# Design review: a minibinder against a Desulfovibrionaceae response regulator receiver protein

The target is a response regulator receiver protein from Desulfovibrionaceae.

Target sequence: MTSARVMIVEDEAITAMATGAMLKRLGHVVAASVSTGEAALEAFFRHAPDLVLMDIRLDGDMDGIETACRMRRESNVPVVFVTAYVDERTRRLAAEAGPLAFVAKPLDEYDLDALLGQLPEIQAR

Starting binder: SPKKILGPKDFQNLKSYVDTFGRTTPPVQDLVEEVLKKYIFEDKNGNLLDFKTAEELQDYIDSQ

Computed backbone of the complex, before any changes:
Amino acid sequence: MTSARVMIVEDEAITAMATGAMLKRLGHVVAASVSTGEAALEAFFRHAPDLVLMDIRLDGDMDGIETACRMRRESNVPVVFVTAYVDERTRRLAAEAGPLAFVAKPLDEYDLDALLGQLPEIQAR
Amino acid sequence: SPKKILGPKDFQNLKSYVDTFGRTTPPVQDLVEEVLKKYIFEDKNGNLLDFKTAEELQDYIDSQ
Repeated sequence: MTSARVMIVEDEAITAMATGAMLKRLGHVVAASVSTGEAALEAFFRHAPDLVLMDIRLDGDMDGIETACRMRRESNVPVVFVTAYVDERTRRLAAEAGPLAFVAKPLDEYDLDALLGQLPEIQAR
Repeated sequence: SPKKILGPKDFQNLKSYVDTFGRTTPPVQDLVEEVLKKYIFEDKNGNLLDFKTAEELQDYIDSQ
């Protein structure tokens, strides 16, 4: 199984750590873990991750939808939105970013493994 | 490197995660070990909670 480099965009410290621990257990790498959309854009261009796990609601002025849209203007990176609750309007707006999936919090290891299995085969590193 | 301090909201998030997935499951055990390595909790009265082992932290979580 090929190791993926995954970026976590999540403003809750415990949630971010839990996601990172699950990724490591599954044999993947946390390329970056950030808490704001602005930090996510900077880290994204620096680290070039294979997958972005994006909370829709983030600290600061830029939410996860706008962040994902900006990333996707520059890259075909797969983005998965991980979020607690969204109304239908917010879900339709998020869909315009072309995410790989929507996943409800809390994200469990089974769901995370399934998402990683949807990624294109990653060249050996 | 020095451990960072987390507050009562962060503790409740940890407790919720542990309650949801179960303290004996590998994802929870790994999370608790990472938390112990990197963080110290501060309770609502300002006391720093210094846990020495994963079992100590998990027993404290169960008591809350």

All structures and binding effects described here are computed predictions, not measurements.

## D10T+L31F

In the starting binder, Asp10 on helix 1 grazes target Ala13 and Ile14, while Leu31 on helix 2 rests against target Met17 and Ala18. For predicted binding, D10T+L31F is very harmful. The mutant has no reliable placement on the target, so the starting design remains the current lead. A phenyl ring may be too bulky at position 31, though the two mutations cannot be judged separately.

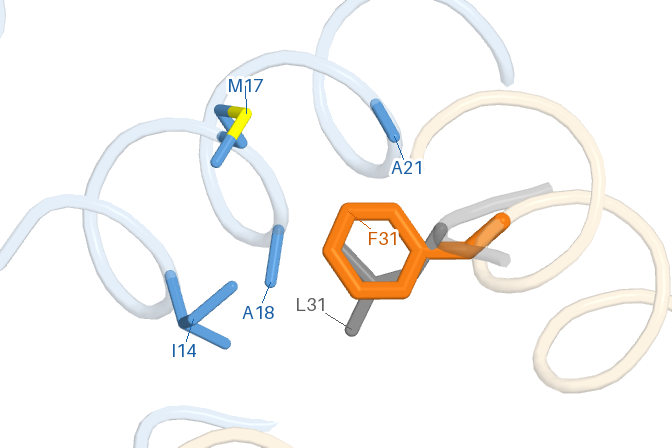
L31F near target Met17 and Ala18, with the old side chain in gray, the new one in orange and target residues in blue. Dashes in these pictures mark polar contacts in a single prediction; only those that persist from model to model count as bonds in the text.

## Y17T+P27L

Binder Tyr17 on helix 1 lies against target Ala18, and Pro27, early in helix 2, meets target Glu109. The modelled interaction of Y17T+P27L gains strength over the current lead, and both mutations carry forward.

Thr17 only brushes target Ile14 and Ala18, but Leu27 reaches target Ala21, Met22 and Arg25. Binder Asn13 adds a hydrogen bond to target Thr15, and binder Phe21 picks up target Met22. Binder Asp30 stops packing against target Arg25 but keeps their salt bridge. Leucine's wider nonpolar coverage plausibly outweighs the loss of the tyrosine ring.

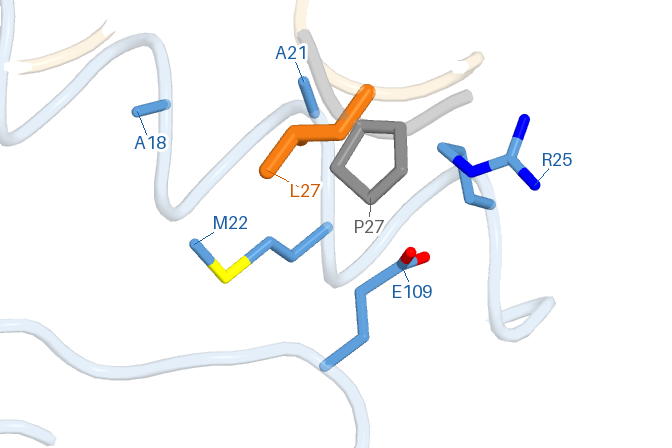
P27L beside target Ala18, Ala21, Met22, Arg25 and Glu109.

## T20N+F21I

On binder helix 1, Thr20 touches target Pro106, and Phe21 touches target Met22 and Asp108. T20N+F21I is expected to bind more weakly than the current lead and is dropped. Neither new residue keeps a steady contact. Polar asparagine is probably a poorer partner for a proline ring, and isoleucine may lack the reach of phenylalanine.

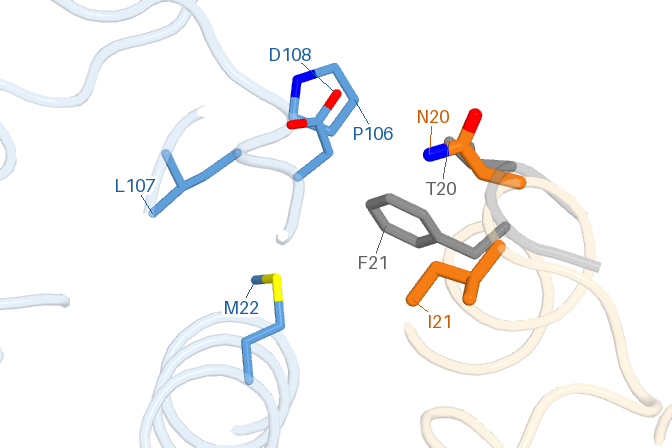
T20N+F21I near target Met22, Pro106, Leu107 and Asp108.

## P26A+L31I

Binder Pro26 on helix 2 leans on target Arg25, while Leu31 covers target Met17 and Ala18. P26A+L31I does great harm to predicted binding and is set aside. No dependable complex emerges, so contacts cannot explain the loss. Alanine gives up proline's rigid ring and isoleucine branches closer to the backbone than leucine, but the share of each is unknown.

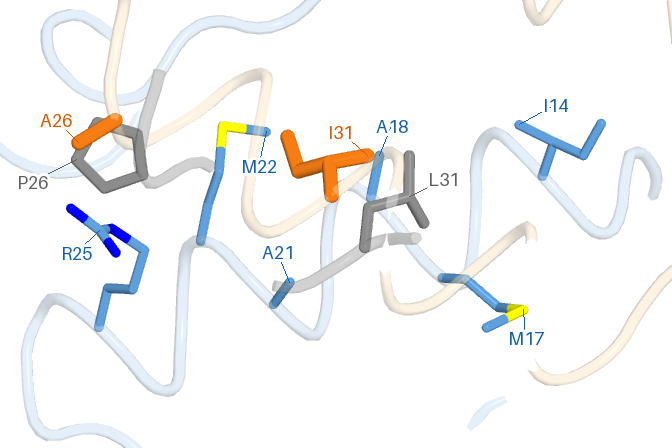
P26A+L31I with target Met17, Ala18, Arg25 and their neighbors.

## P26Q+L31G+V35L

All three sites lie on binder helix 2, where Pro26 meets target Arg25, Leu31 meets target Met17 and Ala18, and Val35 also touches that methionine. The computed interaction of P26Q+L31G+V35L loses a great deal of strength against the current lead, which stands. The mutant cannot be placed with confidence. Glycine removes a nonpolar side chain and tends to destabilize helices, making it a reasonable suspect among the three.

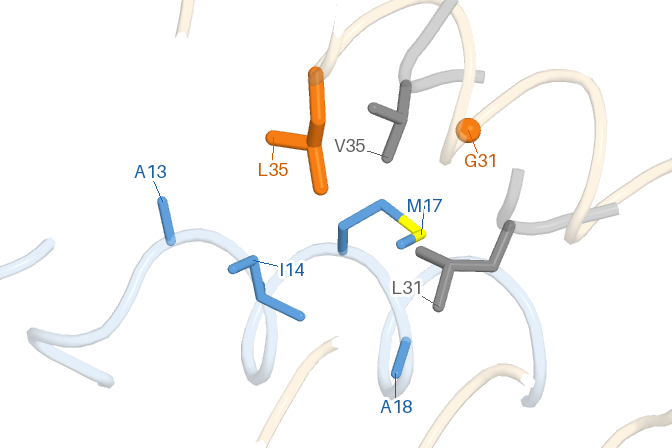
L31G+V35L near target Ala13, Ile14, Met17 and Ala18.

## K9R+D30E+L31W

Binder Lys9 on helix 1 skims target Glu12, Asp30 forms a salt bridge with target Arg25, and Leu31 sits on target Met17 and Ala18. K9R+D30E+L31W is predicted to bind far more weakly than the current lead and is not kept. Its bound position is uncertain. Two of the mutations preserve charge, so crowding by the large tryptophan is the simplest inference, although it is not tested alone.

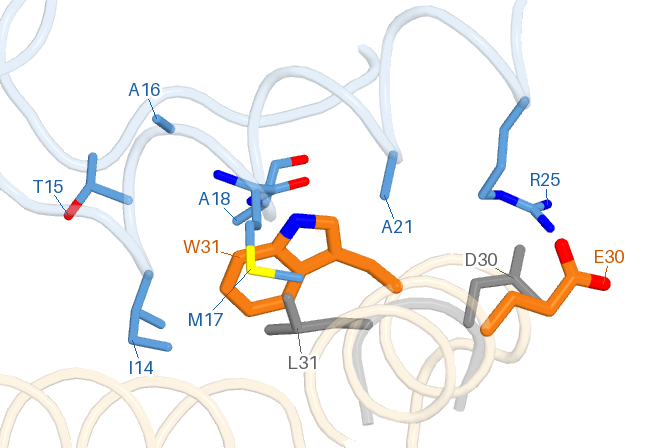
D30E+L31W laid onto the earlier design's pose, near target Met17, Ala18 and Arg25.

## T17Y+L31V

Binder Thr17 makes only glancing contact with target Ile14 and Ala18, while Leu31 touches target Met17 and Ala18. For modelled binding, T17Y+L31V is beneficial, and this mutant becomes the current lead.

The restored Tyr17 spreads over target Ile14, Thr15 and Ala18, whereas the smaller Val31 retains just Ala18. Binder Leu27 trades target Ala21 for Ala18, and binder Phe21 leaves target Met22. The broad tyrosine ring is the likelier source of the gain, since it covers surface that threonine hardly reaches.

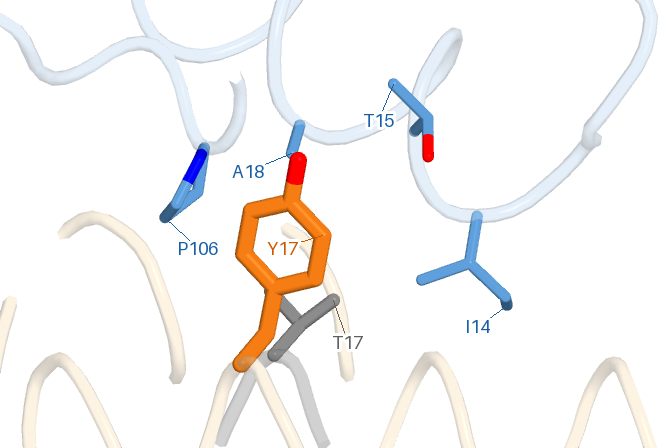
T17Y beside target Ile14, Thr15, Ala18 and Pro106.

## Y17F+L27H

Binder Tyr17 covers target Ile14, Thr15 and Ala18, and Leu27 contacts target Ala18 and Met22. The predicted interaction of Y17F+L27H loses much strength against the current lead, so neither mutation stays. There is no trustworthy bound structure to inspect. Polar histidine may suit the alanine and methionine surface poorly, but the missing tyrosine hydroxyl could also matter.

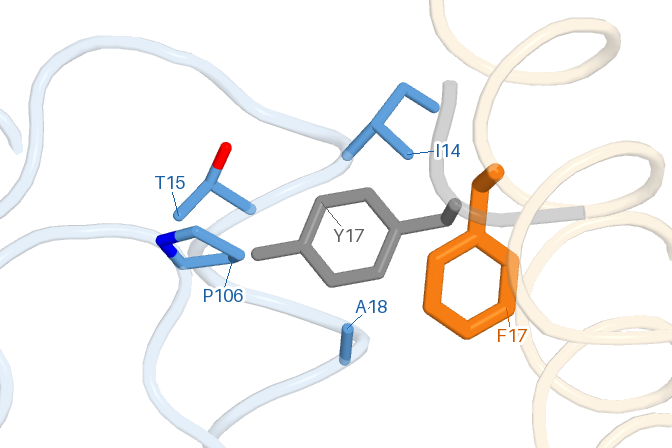
Y17F beside target Ile14, Thr15, Ala18 and Pro106.

## L6M+K9I+V31I

Binder Leu6 on strand 1 grazes target Ala13 and Ile14, Lys9 grazes target Glu12, and Val31 rests on target Ala18. L6M+K9I+V31I is expected to bind about on par with the current lead, which is retained. Met6 brushes target Ile14, Ile9 has no lasting contact, and Ile31 keeps target Ala18. Positions 6 and 9 appear peripheral, and isoleucine seems to fit at 31 in this background.

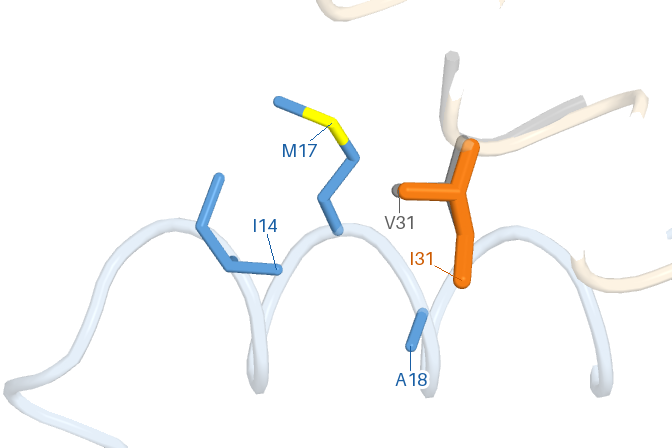
V31I near target Ile14, Met17 and Ala18.

## L27F+K37E+N45K

Binder Leu27 touches target Ala18 and Met22, while Lys37 on helix 2 and Asn45 in a loop have no steady partner on the target. L27F+K37E+N45K is highly beneficial to predicted binding, and all three mutations enter the current lead.

Phe27 spans target Ala18, Ala21, Met22 and Glu109, and binder Val31 now reaches target Met17. Binder Glu37 and Lys45 still make no steady contact. The two small alanines probably leave room for a flat ring to settle beside the methionine, though an indirect effect of the charge changes cannot be excluded.

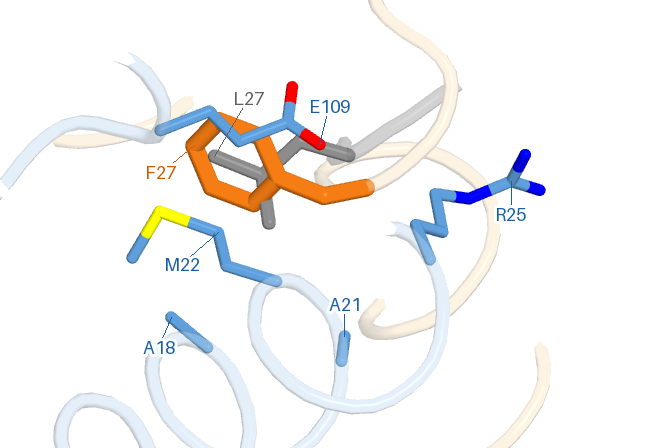
L27F beside target Ala18, Ala21, Met22, Arg25 and Glu109.

## Y17K+F21W+E34I

Binder Tyr17 lies over target Ile14, Thr15 and Ala18, Phe21 over target Pro106 and Asp108, and Glu34 on helix 2 against target Met17. The modelled interaction of Y17K+F21W+E34I weakens sharply against the current lead, and the mutant is discarded.

The binder shifts on the target. Lys17 forms a salt bridge with target Glu12 and a hydrogen bond to Thr15, Trp21 meets target Lys105 and Pro106, and Ile34 meets target Met17 and Ala18. Despite some further new contacts, binder Asn13 and Leu14 both lose target Ile14, and Asn13 loses its bond to target Thr15. The new polar pairings apparently do not repay the disturbed fit of helix 1.

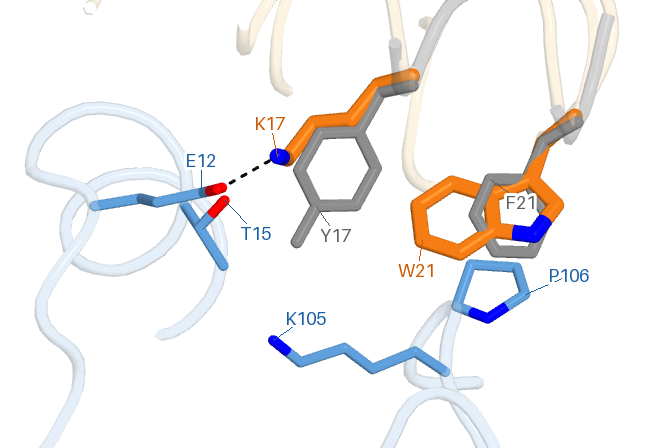
Y17K+F21W, with the old binder laid onto the new pose, near target Glu12, Thr15, Lys105 and Pro106.

## V31L+E33K+Q58F

Binder Val31 contacts target Met17 and Ala18, while Glu33 on helix 2 and Gln58 on helix 3 have no persistent target contact. V31L+E33K+Q58F is predicted to bind about as well as the current lead and is not adopted.

Leu31 keeps the same partners, and Lys33 and Phe58 gain none. Binder Leu6 settles onto target Ala13 and Ile14, and Phe21 onto target Met22, but Phe27 loses target Glu109 and Glu34 loses target Met17. These changes seem to cancel.

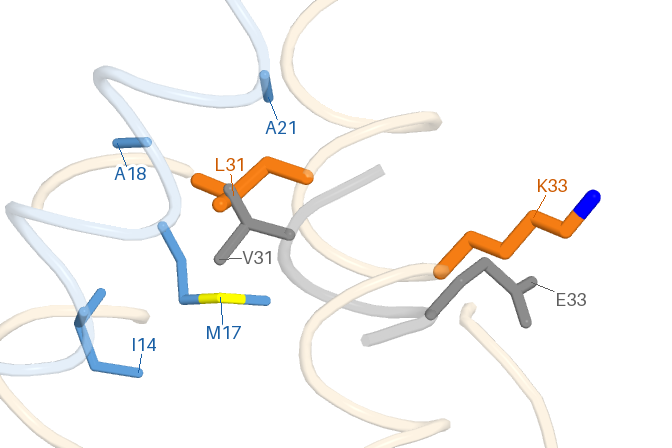
V31L+E33K with target Ile14, Met17, Ala18 and Ala21.

## Y17Q+D30W

Binder Tyr17 covers target Ile14, Thr15 and Ala18, and Asp30 pairs with target Arg25. For computed binding, Y17Q+D30W is very harmful, leaving the current lead in place.

Both new residues only skim those partners, and the salt bridge is gone. Binder Phe27 loses target Ala21 and Glu109, and Val31 loses target Met17. Added packing of binder Asn13 on target Glu12 and binder Thr20 on target Pro106 presumably cannot replace both a ring and a charge pair.

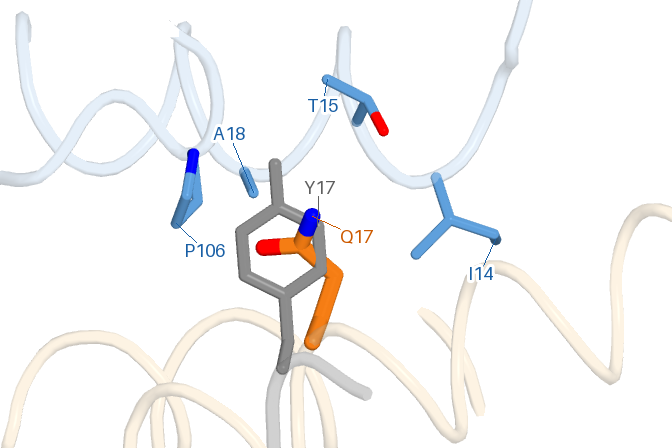
Y17Q beside target Ile14, Thr15, Ala18 and Pro106.

## N13Q+Y39V

Binder Asn13 on helix 1 hydrogen bonds to target Glu12 and Thr15 and touches Ile14, while binder Tyr39 on strand 2 rests on target Met17. The predicted interaction of N13Q+Y39V loses a great deal of strength against the current lead, and the pair is dropped.

Gln13 keeps target Ile14 and Thr15 but not the bond to Glu12. Val39 still touches target Met17, yet binder Val31 and Val35 lose it, and Phe27 loses target Ala21. The longer amide, the smaller residue at 39, or both may unseat helix 2.

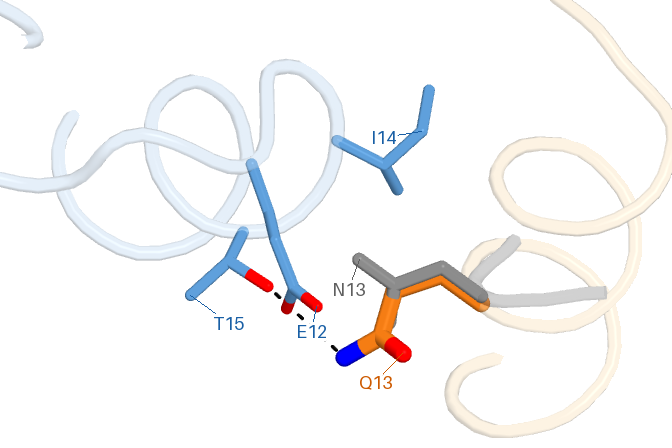
N13Q near target Glu12, Ile14 and Thr15.

## F21I+V31I

Binder Phe21 lies on target Pro106 and Asp108, and Val31 on target Met17 and Ala18. F21I+V31I is expected to bind much more weakly than the current lead and is not carried forward.

Ile21 holds no steady contact, and Ile31 retains only target Ala18. Binder Tyr17, Pro26 and Phe27 lose target Thr15, Arg25 and Glu109, respectively, although binder Lys9 gains a salt bridge to target Glu12. Since V31I is tolerated in an earlier mutant, the missing ring at 21 is the likelier cause.

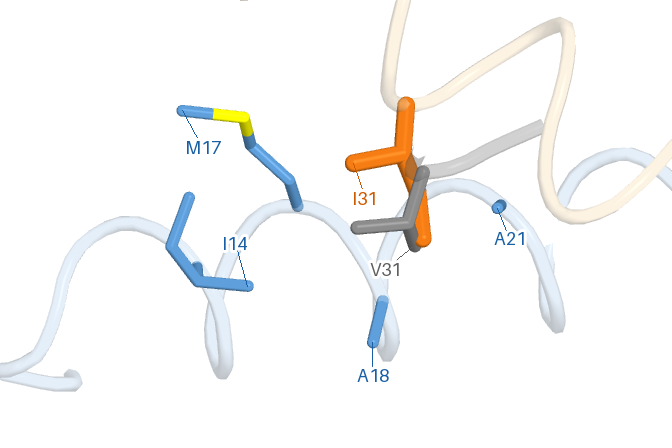
V31I near target Ile14, Met17, Ala18 and Ala21.

## L14I+F27H+V35M

Binder Leu14 on helix 1 touches target Ile14, Phe27 spans target Ala18, Ala21, Met22 and Glu109, and Val35 touches target Met17. L14I+F27H+V35M severely harms modelled binding, so the current lead stands.

His27 contacts only target Arg25. The binder's new isoleucine keeps target Ile14, Met35 reaches target Ala13, Ile14 and Met17, and Tyr39 gains target Ala13. However, binder Asn13 loses target Ile14 and Thr15, and Tyr17 also loses that threonine. Histidine leaving the nonpolar patch probably contributes, as may the loosening of helix 1.

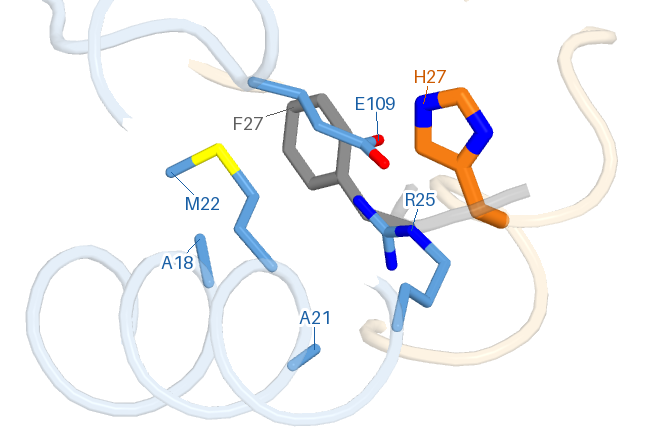
F27H beside target Ala18, Ala21, Met22, Arg25 and Glu109.

## L6Y+D30Y

Binder Leu6 lightly touches target Ala13 and Ile14, and Asp30 makes the salt bridge to target Arg25. The computed interaction of L6Y+D30Y is far weaker than that of the current lead, and neither mutation is kept. No reliable complex is available to explain it. Tyrosine cannot supply the negative charge at 30, and added bulk at either site may interfere.

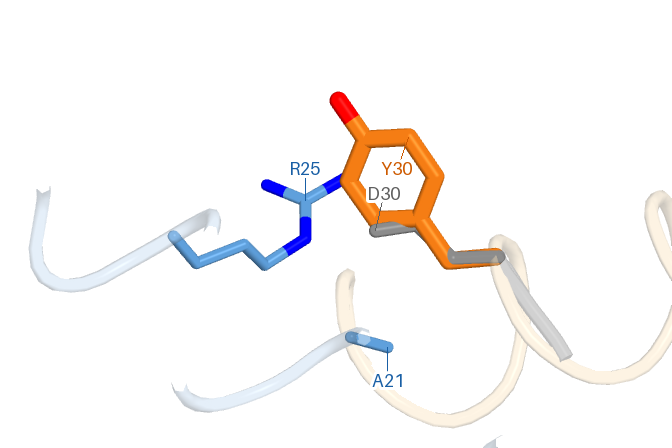
D30Y laid onto the earlier design's pose, near target Ala21 and Arg25.

## P27F+L31V+K37E+N45K

The best design overall carries these four mutations relative to the start. Its predicted binding is far better than the starting binder's, and its interface is modelled with confidence.

Final binder: SPKKILGPKDFQNLKSYVDTFGRTTPFVQDVVEEVLEKYIFEDKKGNLLDFKTAEELQDYIDSQ

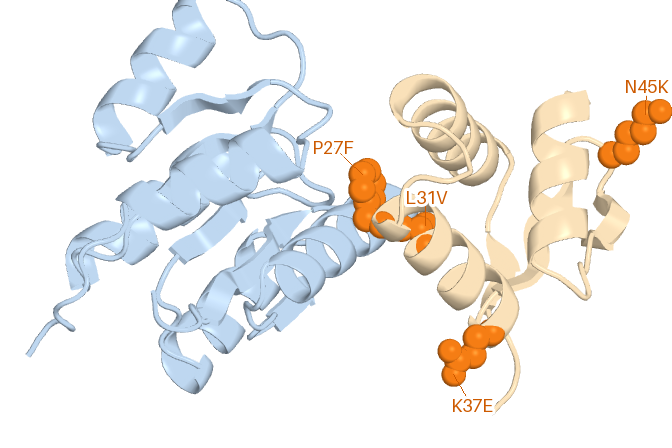
The final complex, with the target in pale blue, the binder in pale orange and side chains that differ from the start as orange spheres.

The predictions favor a binder that covers the nonpolar helical face formed by target Ile14, Met17, Ala18, Ala21 and Met22, with polar partners at either end. Three binder rings appear to carry much of the interface: Phe27 over target Ala18, Ala21 and Met22, Tyr17 over target Ile14, Thr15 and Ala18, and Phe21 on the target loop at Pro106 and Asp108.

Binder position 31 suits a modest aliphatic side chain, either valine or leucine, with isoleucine tolerated in one of three combinations. Binder Leu14 covers target Ile14, while Glu34, Val35 and Tyr39 surround target Met17. At the ends, the models favor the short amide of Asn13 for target Glu12 and Thr15, and acidic Asp30, with Pro26 nearby, for target Arg25.

The predictions disfavor mutants with glycine or an aromatic residue at binder position 31, histidine at 27, isoleucine at 21, lysine or glutamine at 17, or an aromatic residue at 30. Those replacing Asn13 or Pro26 also fare poorly. Every mutant combines several mutations, so each of these single-position preferences remains an inference.